Q: The target is UPF0102 protein BMAGN_0549 from Bifidobacterium magnum, with this sequence: MEAFSFWCTGGMSENIFQRATSATDICGTATIRIPLPDAPIVNHMPSRQLGAYGEQLAAQWLTYLGWSIEACNWYSQYGELDLVARRDARSLVFVEVKTRRSTQQGLPQEAVTATKQRHLRKAACLWLAEHGQRIRHTDIRFDVIAIRMVRDHAQLTHIEGAFPWR

The starting minibinder is: MSIKEVFSEGGDYVSNPFDLIKLIKKKFSEEEIEESIKELEELRESLKKRLEKVKEGSKEEKKILQMLYKISHMLFILNLALAEKKQ

Structure prediction before any mutation:
């Protein structure tokens, strides 16, 4: 659908991804640092808008890496799937995107609670029933992309296979 | 009726995934569900190995991919049903 393709591929300059660098956060965890030319606006966004911005950033980063985005913000009675993507011709990947500001505290950003995992599995099951036959894949995986918004950049951590799909 | 017949059945019953979960929970024990999961995991691995030996784009590849899709769908449902029975 055109609206989906525009949402997932528009809005952010490819140049920010070309300038992305490897970094280590305060805890020593490897991250990708993506410059944010519009950081002052992002730093003042309400939480809901910040979450949507983070999801768009994650989708465009994966697209820059050559992934295909099959769905964004897919809603079901059992919850929302943030991103449905294919890494290659074999891997169907459901990606949960978690975004916070650098000043926020809480549980590790990468962790997904057992309750959320059950909801995501149910939503993915429904998505698979409705769309999965048309999407070439042999493997299914749940990933987490954790995004920490810092003053002039985003720190992105991609956790492959964050929890089992079955 | 067997678990396989539940998934291949047409006719009177609702085909959405969550009505299937309810039916599986109602009709089958944890042990029956676990055995079906084991059998499907074994078939899945065998089909993935066969897929490595077939030509990309062939009719055989398409058949194997469709079987793998059906197995993934069944494994989602059976594991969700099992988790709910264990609660």
């Amino acid at each position: 659908m055109e609206a989906f393709s525009f949402w997932c591929t528009g809005g952010m300059s490819e140049n920010i991804f070309q300038r992305a660098t490897s970094a280590t956060d305060i805890c020593g965890t490897a991250t990708i640092r993506i410059p944010l030319p519009d950081a002052p606006i992002v730093n003042h966004m309400p939480s809901r808008q910040l979450g949507a911005y983070g999801e768009q950033l994650a989708a465009q980063w994966l697209t820059y890496l050559g992934w295909s985005i099959e769905a964004c913000n897919w809603y079901s009675q059992y919850g929302e799937l943030d991103l449905v993507a294919r890494r290659d011709a074999r891997s169907l990947v459901f990606v949960e995107v978690k975004t916070r500001r650098s000043t926020q505290q809480g549980l590790p950003q990468e962790a997904v609670t057992a309750t959320k995992q059950r909801h995501l599995r149910k939503a993915a099951c429904l998505w698979l029933a409705e769309h999965g036959q048309r999407i070439r894949h042999t493997d299914i995986r749940f990933d987490v992309i954790a995004i920490r918004m810092v003053r002039d950049h985003a720190q992105l951590t991609h956790i492959e296979g964050a929890f089992p799909w079955r | 009726m067997s678990i396989k017949e539940v998934f291949s059945e047409g006719g009177d019953y609702v085909s959405n995934p969550f009505d299937l979960i309810k039916l599986i929970k109602k009709k089958f024990s944890e042990e029956e569900i676990e055995e079906s999961i084991k059998e499907l995991e074994e078939l899945r691995e065998s089909l993935k190995k066969r897929l490595e030996k077939v030509k990309e784009g062939s009719k055989e590849e398409k058949k194997i991919l469709q079987m793998l899709y059906k197995i993934s769908h069944m494994l989602f449902i059976l594991n969700l049903a099992l988790a709910e029975k264990k609660q």

A: All structures here, and every verdict on whether binding rises, falls or holds, are computed rather than measured.

Q: What does the first trial, F18K in the binder, do?

A: F18, in helix 2, rests against the target's Y78, K122 and L126. With lysine there, the design is far less likely to bind, by the model, so the starting design remains the current lead. The binder sits differently, and K18 finds no steady partner. A positive charge is probably a poor substitute for a nonpolar ring beside the target's K122.

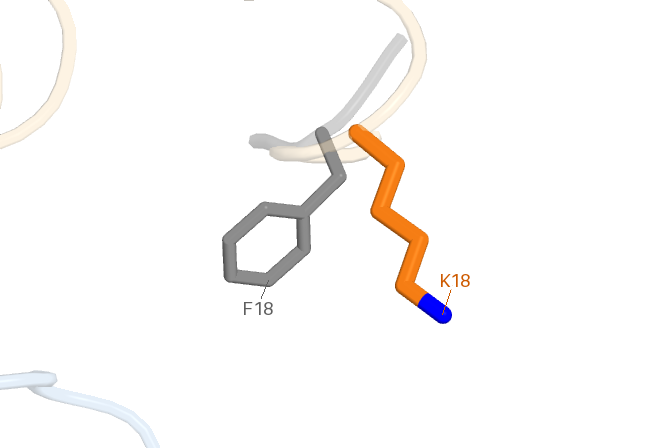
F18K is shown with the two binders overlaid, the old side chain gray and the new one orange; target residues, in close-ups that include them, are blue. Each close-up shows one of several predicted models, with close polar atoms joined by dashes; some don't hold up in repeat predictions, and the text doesn't count them.

Q: What about A83E?

A: A83, in helix 4, has no stable contact with the target. The replacement is expected to enhance affinity, and it joins the current lead. E83 lies against the target's R118 and forms salt bridges with both R118 and R121. The longer, acidic side chain seems to reach a pair of positive charges that alanine cannot use. Elsewhere, binder Y69 gains contact with target H137.

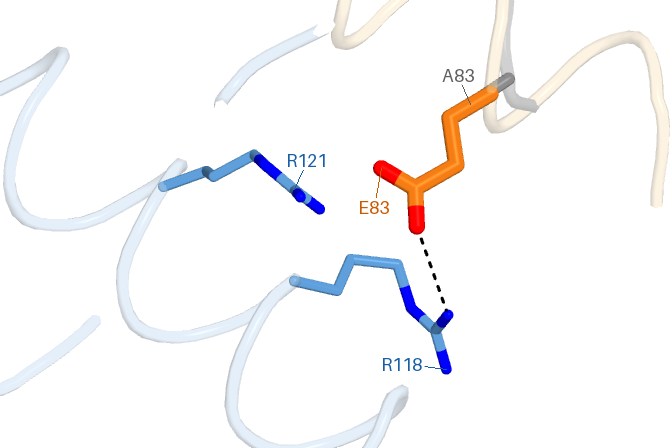
A83E is shown with the target's R118 and R121.

Q: How does N79R fare on that design?

A: N79, also in helix 4, touches the target's R166. The modelled interaction gets much weaker, and N79 stays. The variant has no reliable predicted placement, so its contacts cannot be read, though repulsion between the two arginines is a plausible cause.

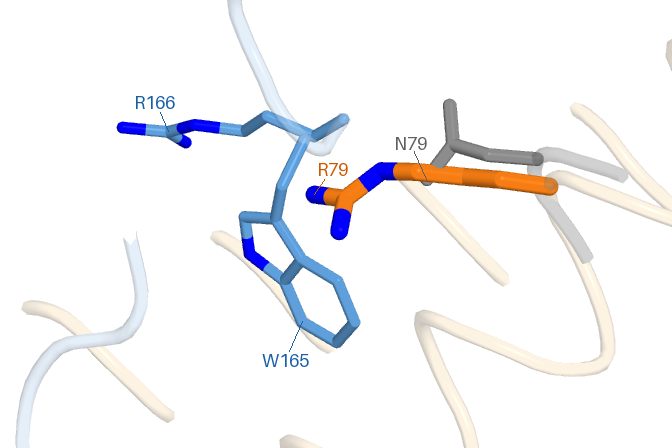
N79R is shown with the target's W165 and R166.

Q: Back at position 18, what happens with F18M?

A: This again removes the ring that meets the target's Y78, K122 and L126. The design is more likely to bind, by the model, and the current lead becomes F18M+A83E. M18 keeps Y78 and K122 but gives up L126, while binder L80 loses touch with target C125. Those losses do not explain a gain; perhaps a flexible nonpolar chain fits this patch more comfortably than a rigid ring.

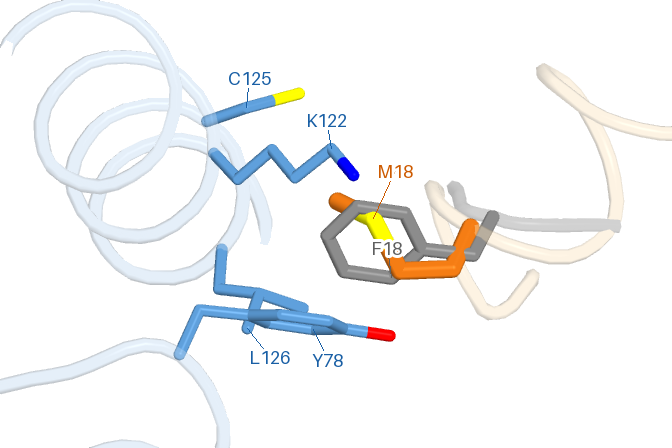
F18M appears with the target's Y78, K122, C125 and L126.

Q: And N79R with M18 in place?

A: N79 still lies against the target's R166. The replacement is expected to reduce affinity sharply and is set aside. R79 touches R166, bringing two positive charges together, which supports repulsion as the reason. Binder E41 also stops resting against R166, and binder S72 loses its hydrogen bond to target H137.

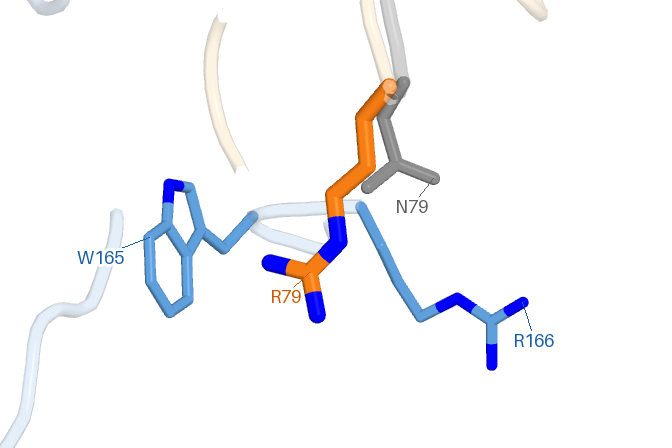
N79R appears with the target's W165 and R166.

Q: What does S72A do?

A: S72, in helix 4, makes that hydrogen bond to the target's H137. With alanine, the modelled interaction gets far weaker, so the serine is kept. A72 only grazes the target's L128, H137, I140 and W165. Binder Y69 also loses its hydrogen bond to the backbone of L128, and binder L75 parts from target R166. The small hydroxyl may help seat the whole helix.

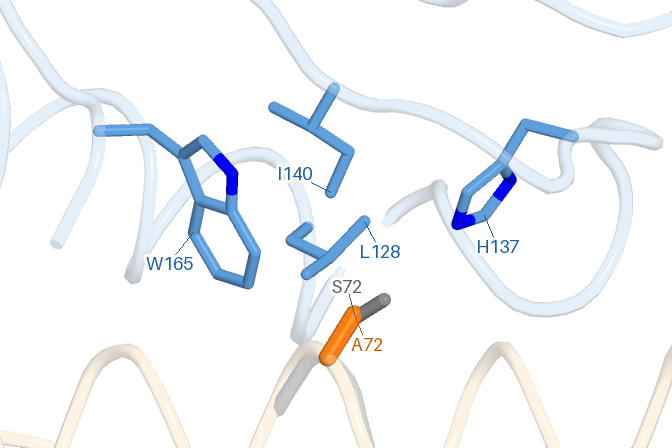
S72A is drawn with the target's L128, H137, I140 and W165.

Q: How about M18Q?

A: M18 sits against the target's Y78 and K122. By the model, the glutamine variant is much less likely to bind, and the current lead stands. No dependable arrangement of the complex emerges. Since glutamine is close to methionine in size, its polarity is the likely problem, consistent with both phenylalanine and methionine outperforming lysine here.

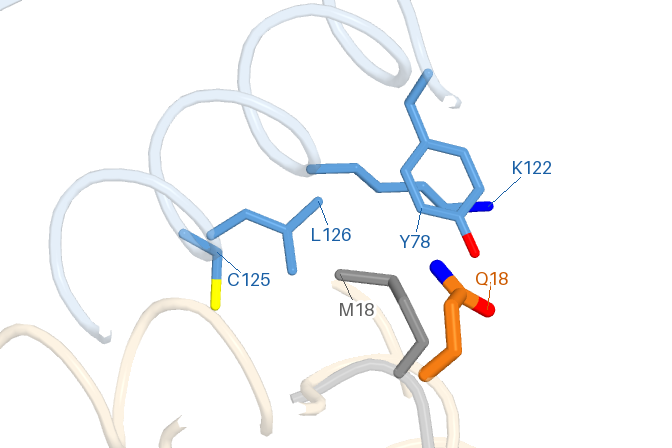
M18Q is overlaid on the earlier design's pose, with the target's Y78, K122, C125 and L126.

Q: What comes of Q66D?

A: Q66, in helix 4, only brushes the target's Q133. Predicted affinity is about the same, and the replacement is not carried forward. D66 makes marginal contact with target R136. Meanwhile, binder L65 gains contact with target R90, and binder K62 comes near the like charge of R136. Position 66 is probably too peripheral for either side chain to contribute much.

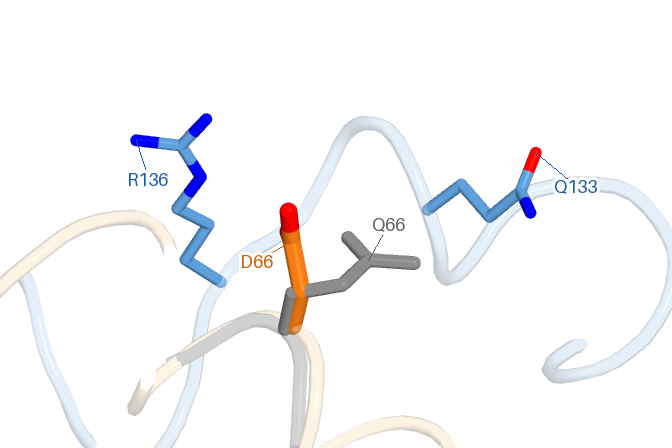
Q66D is shown with the target's Q133 and R136.

Q: Over in helix 3, what is the effect of R44T?

A: R44 makes a hydrogen bond to the backbone of the target's T138 and a salt bridge with its D139, while lying near its positive R166. A large reduction in affinity is expected, so R44 stays. T44 holds no steady contact. Binder H73 now meets target A129, but binder S72 loses its bond to target H137. Threonine is presumably too short to reach the backbone, and it has no charge to pair with D139.

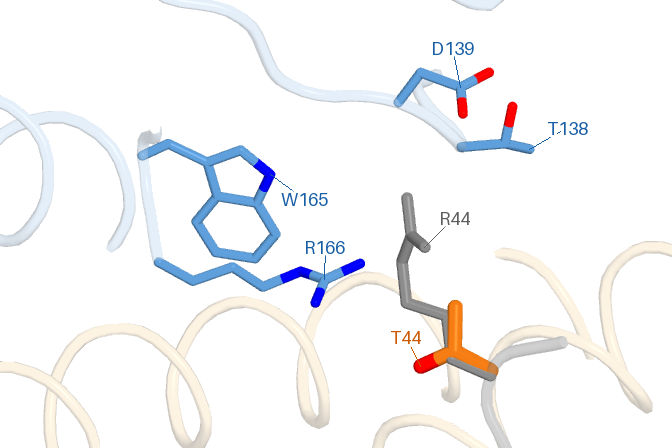
R44T appears with the target's T138, D139, W165 and R166.

Q: What about K62E?

A: In the current lead, K62 of helix 4 has no lasting contact with the target. The variant is far less likely to bind, by the model, and is dropped. It cannot be placed on the target with confidence. An acid near the target's R136 might look attractive, and the contacts do not explain why it fares so poorly.

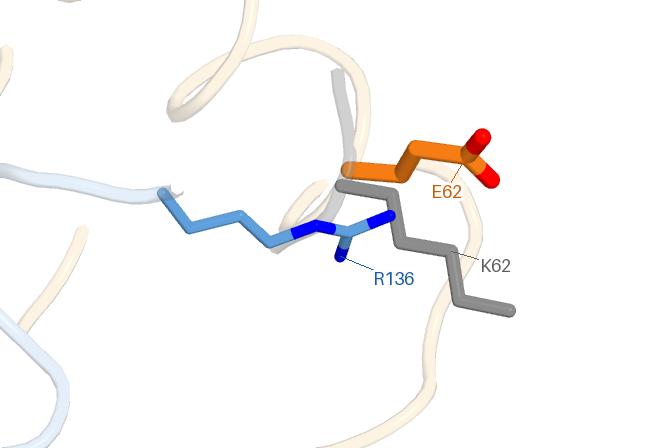
K62E is overlaid on the earlier design's pose, with the target's R136.

Q: How does the trial of N16I turn out?

A: N16 lies in a binder loop just before helix 2, with no steady target partner. The modelled interaction gets much weaker, and the asparagine is retained. I16 has no partner either, but its neighbours change: binder P17 loses target A129, and binder M18 loses target K122. Asparagine often caps the start of a helix, so it may be holding those residues in position.

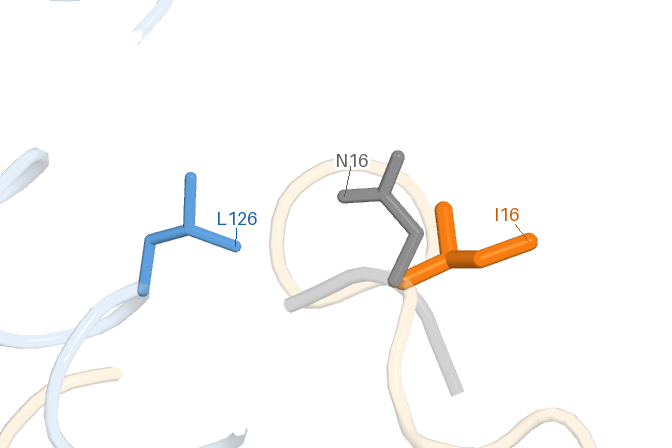
N16I is drawn with the target's L126.

Q: And K48V?

A: K48, in helix 3, leans on the target's T138 and forms a salt bridge with its D139. Valine is expected to reduce affinity, leaving the current lead as it is. V48 keeps neither contact, probably because this position needs both reach and a positive charge.

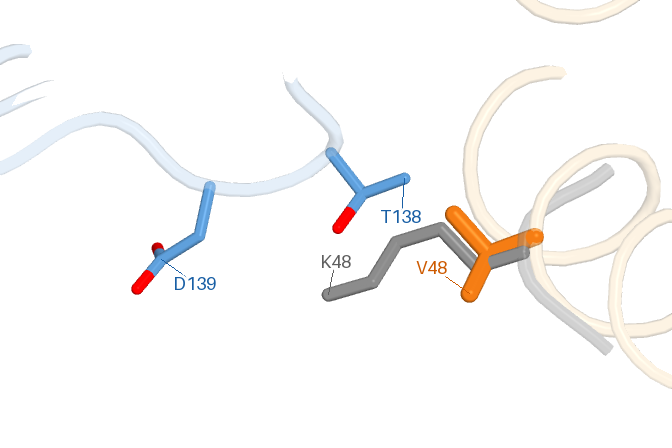
K48V is shown with the target's T138 and D139.

Q: What happens with L68I?

A: L68, in helix 4, rests on the target's T138. The modelled interaction is essentially unchanged, and the current lead keeps leucine. I68 still meets T138, while the surroundings shift. Binder Q66, S72 and H73 gain contact with target Q133, W165 and A129, respectively. In exchange, binder R44 loses its salt bridge to target D139, and binder K48 and L51 come away from target T138 and R90. These changes appear to cancel out.

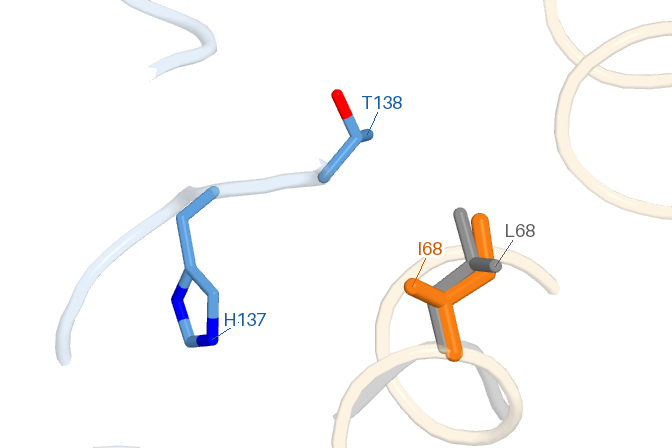
L68I appears with the target's H137 and T138.

Q: How does R44K compare with the current lead?

A: The arginine being replaced bonds to the target's T138 backbone and pairs with its D139, close to its R166. With lysine the design is less likely to bind, by the model, so R44 remains. K44 only skims target T138 and W165, and binder L75 loses contact with target R166. Keeping the charge may make this milder than threonine, but arginine's reach and hydrogen-bonding geometry seem to matter too.

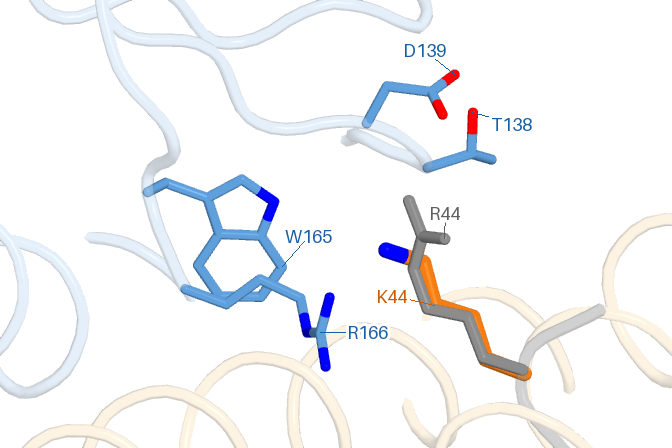
R44K is drawn with the target's T138, D139, W165 and R166.

Q: What does E83Q do?

A: E83 lies along the target's R118 and pairs with the charges of R118 and R121. The modelled interaction gets far weaker, and glutamate stays. There is no trustworthy structure from which to read new contacts. A neutral amide cannot form those salt bridges, which probably contributes, although the starting design finds a pose with neutral alanine here, so lost charge may not be the whole reason.

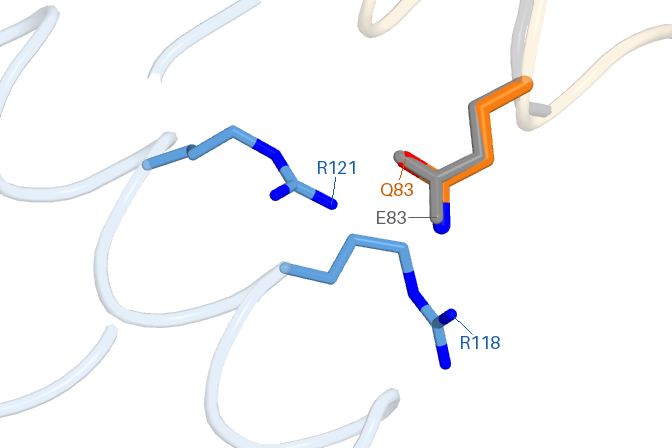
E83Q is overlaid on the earlier design's pose, with the target's R118 and R121.

Q: Which design comes out best overall?

A: F18M+A83E does. By the model it is far more likely to bind than the starting design, and its interface is predicted with confidence. Its sequence is: MSIKEVFSEGGDYVSNPMDLIKLIKKKFSEEEIEESIKELEELRESLKKRLEKVKEGSKEEKKILQMLYKISHMLFILNLALEEKKQ

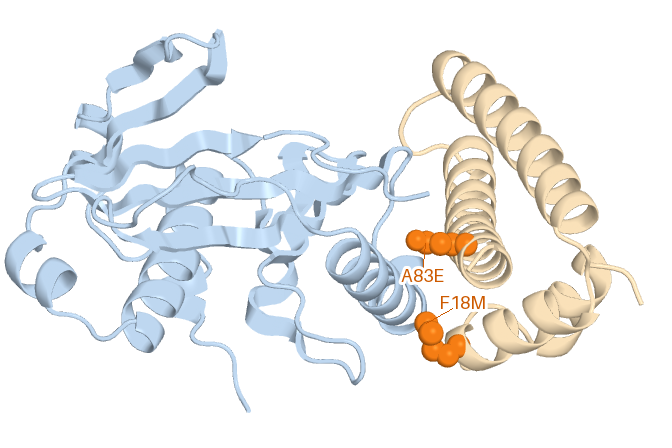
The whole final complex is shown with the target pale blue, the binder pale orange and the side chains of F18M+A83E as orange spheres.

Q: What does this target want from a binder?

A: The predictions favor charges matched to each part of the target. At the end of helix 4, glutamate at binder position 83 suits the target's R118 and R121. In helix 3, long positive side chains suit the target's T138 and D139, with arginine preferred at binder position 44 and lysine over valine at 48. Binder E41, E61 and E84 also pair with target R166, R90 and K122, respectively, though no trial tests them.

The predictions also favor a nonpolar residue at binder position 18, methionine ahead of phenylalanine, against the target's Y78 and K122. They favor keeping binder N16, along with binder S72 for its hydrogen bond to target H137. Binder Y69 and F76 make broad aromatic contacts around target L128, but their importance is inferred from the structure alone. Position 68 of the binder accepts leucine or isoleucine, and 66 accepts glutamine or aspartate.

The binder changes to avoid, by the model, are lysine or glutamine at 18, arginine at 79 beside the target's R166, glutamine at 83, and removal of the bonding groups at 44, 48 or 72. Isoleucine at 16 and glutamate at 62 are also disfavored, so a position with no steady target contact is not necessarily free to change.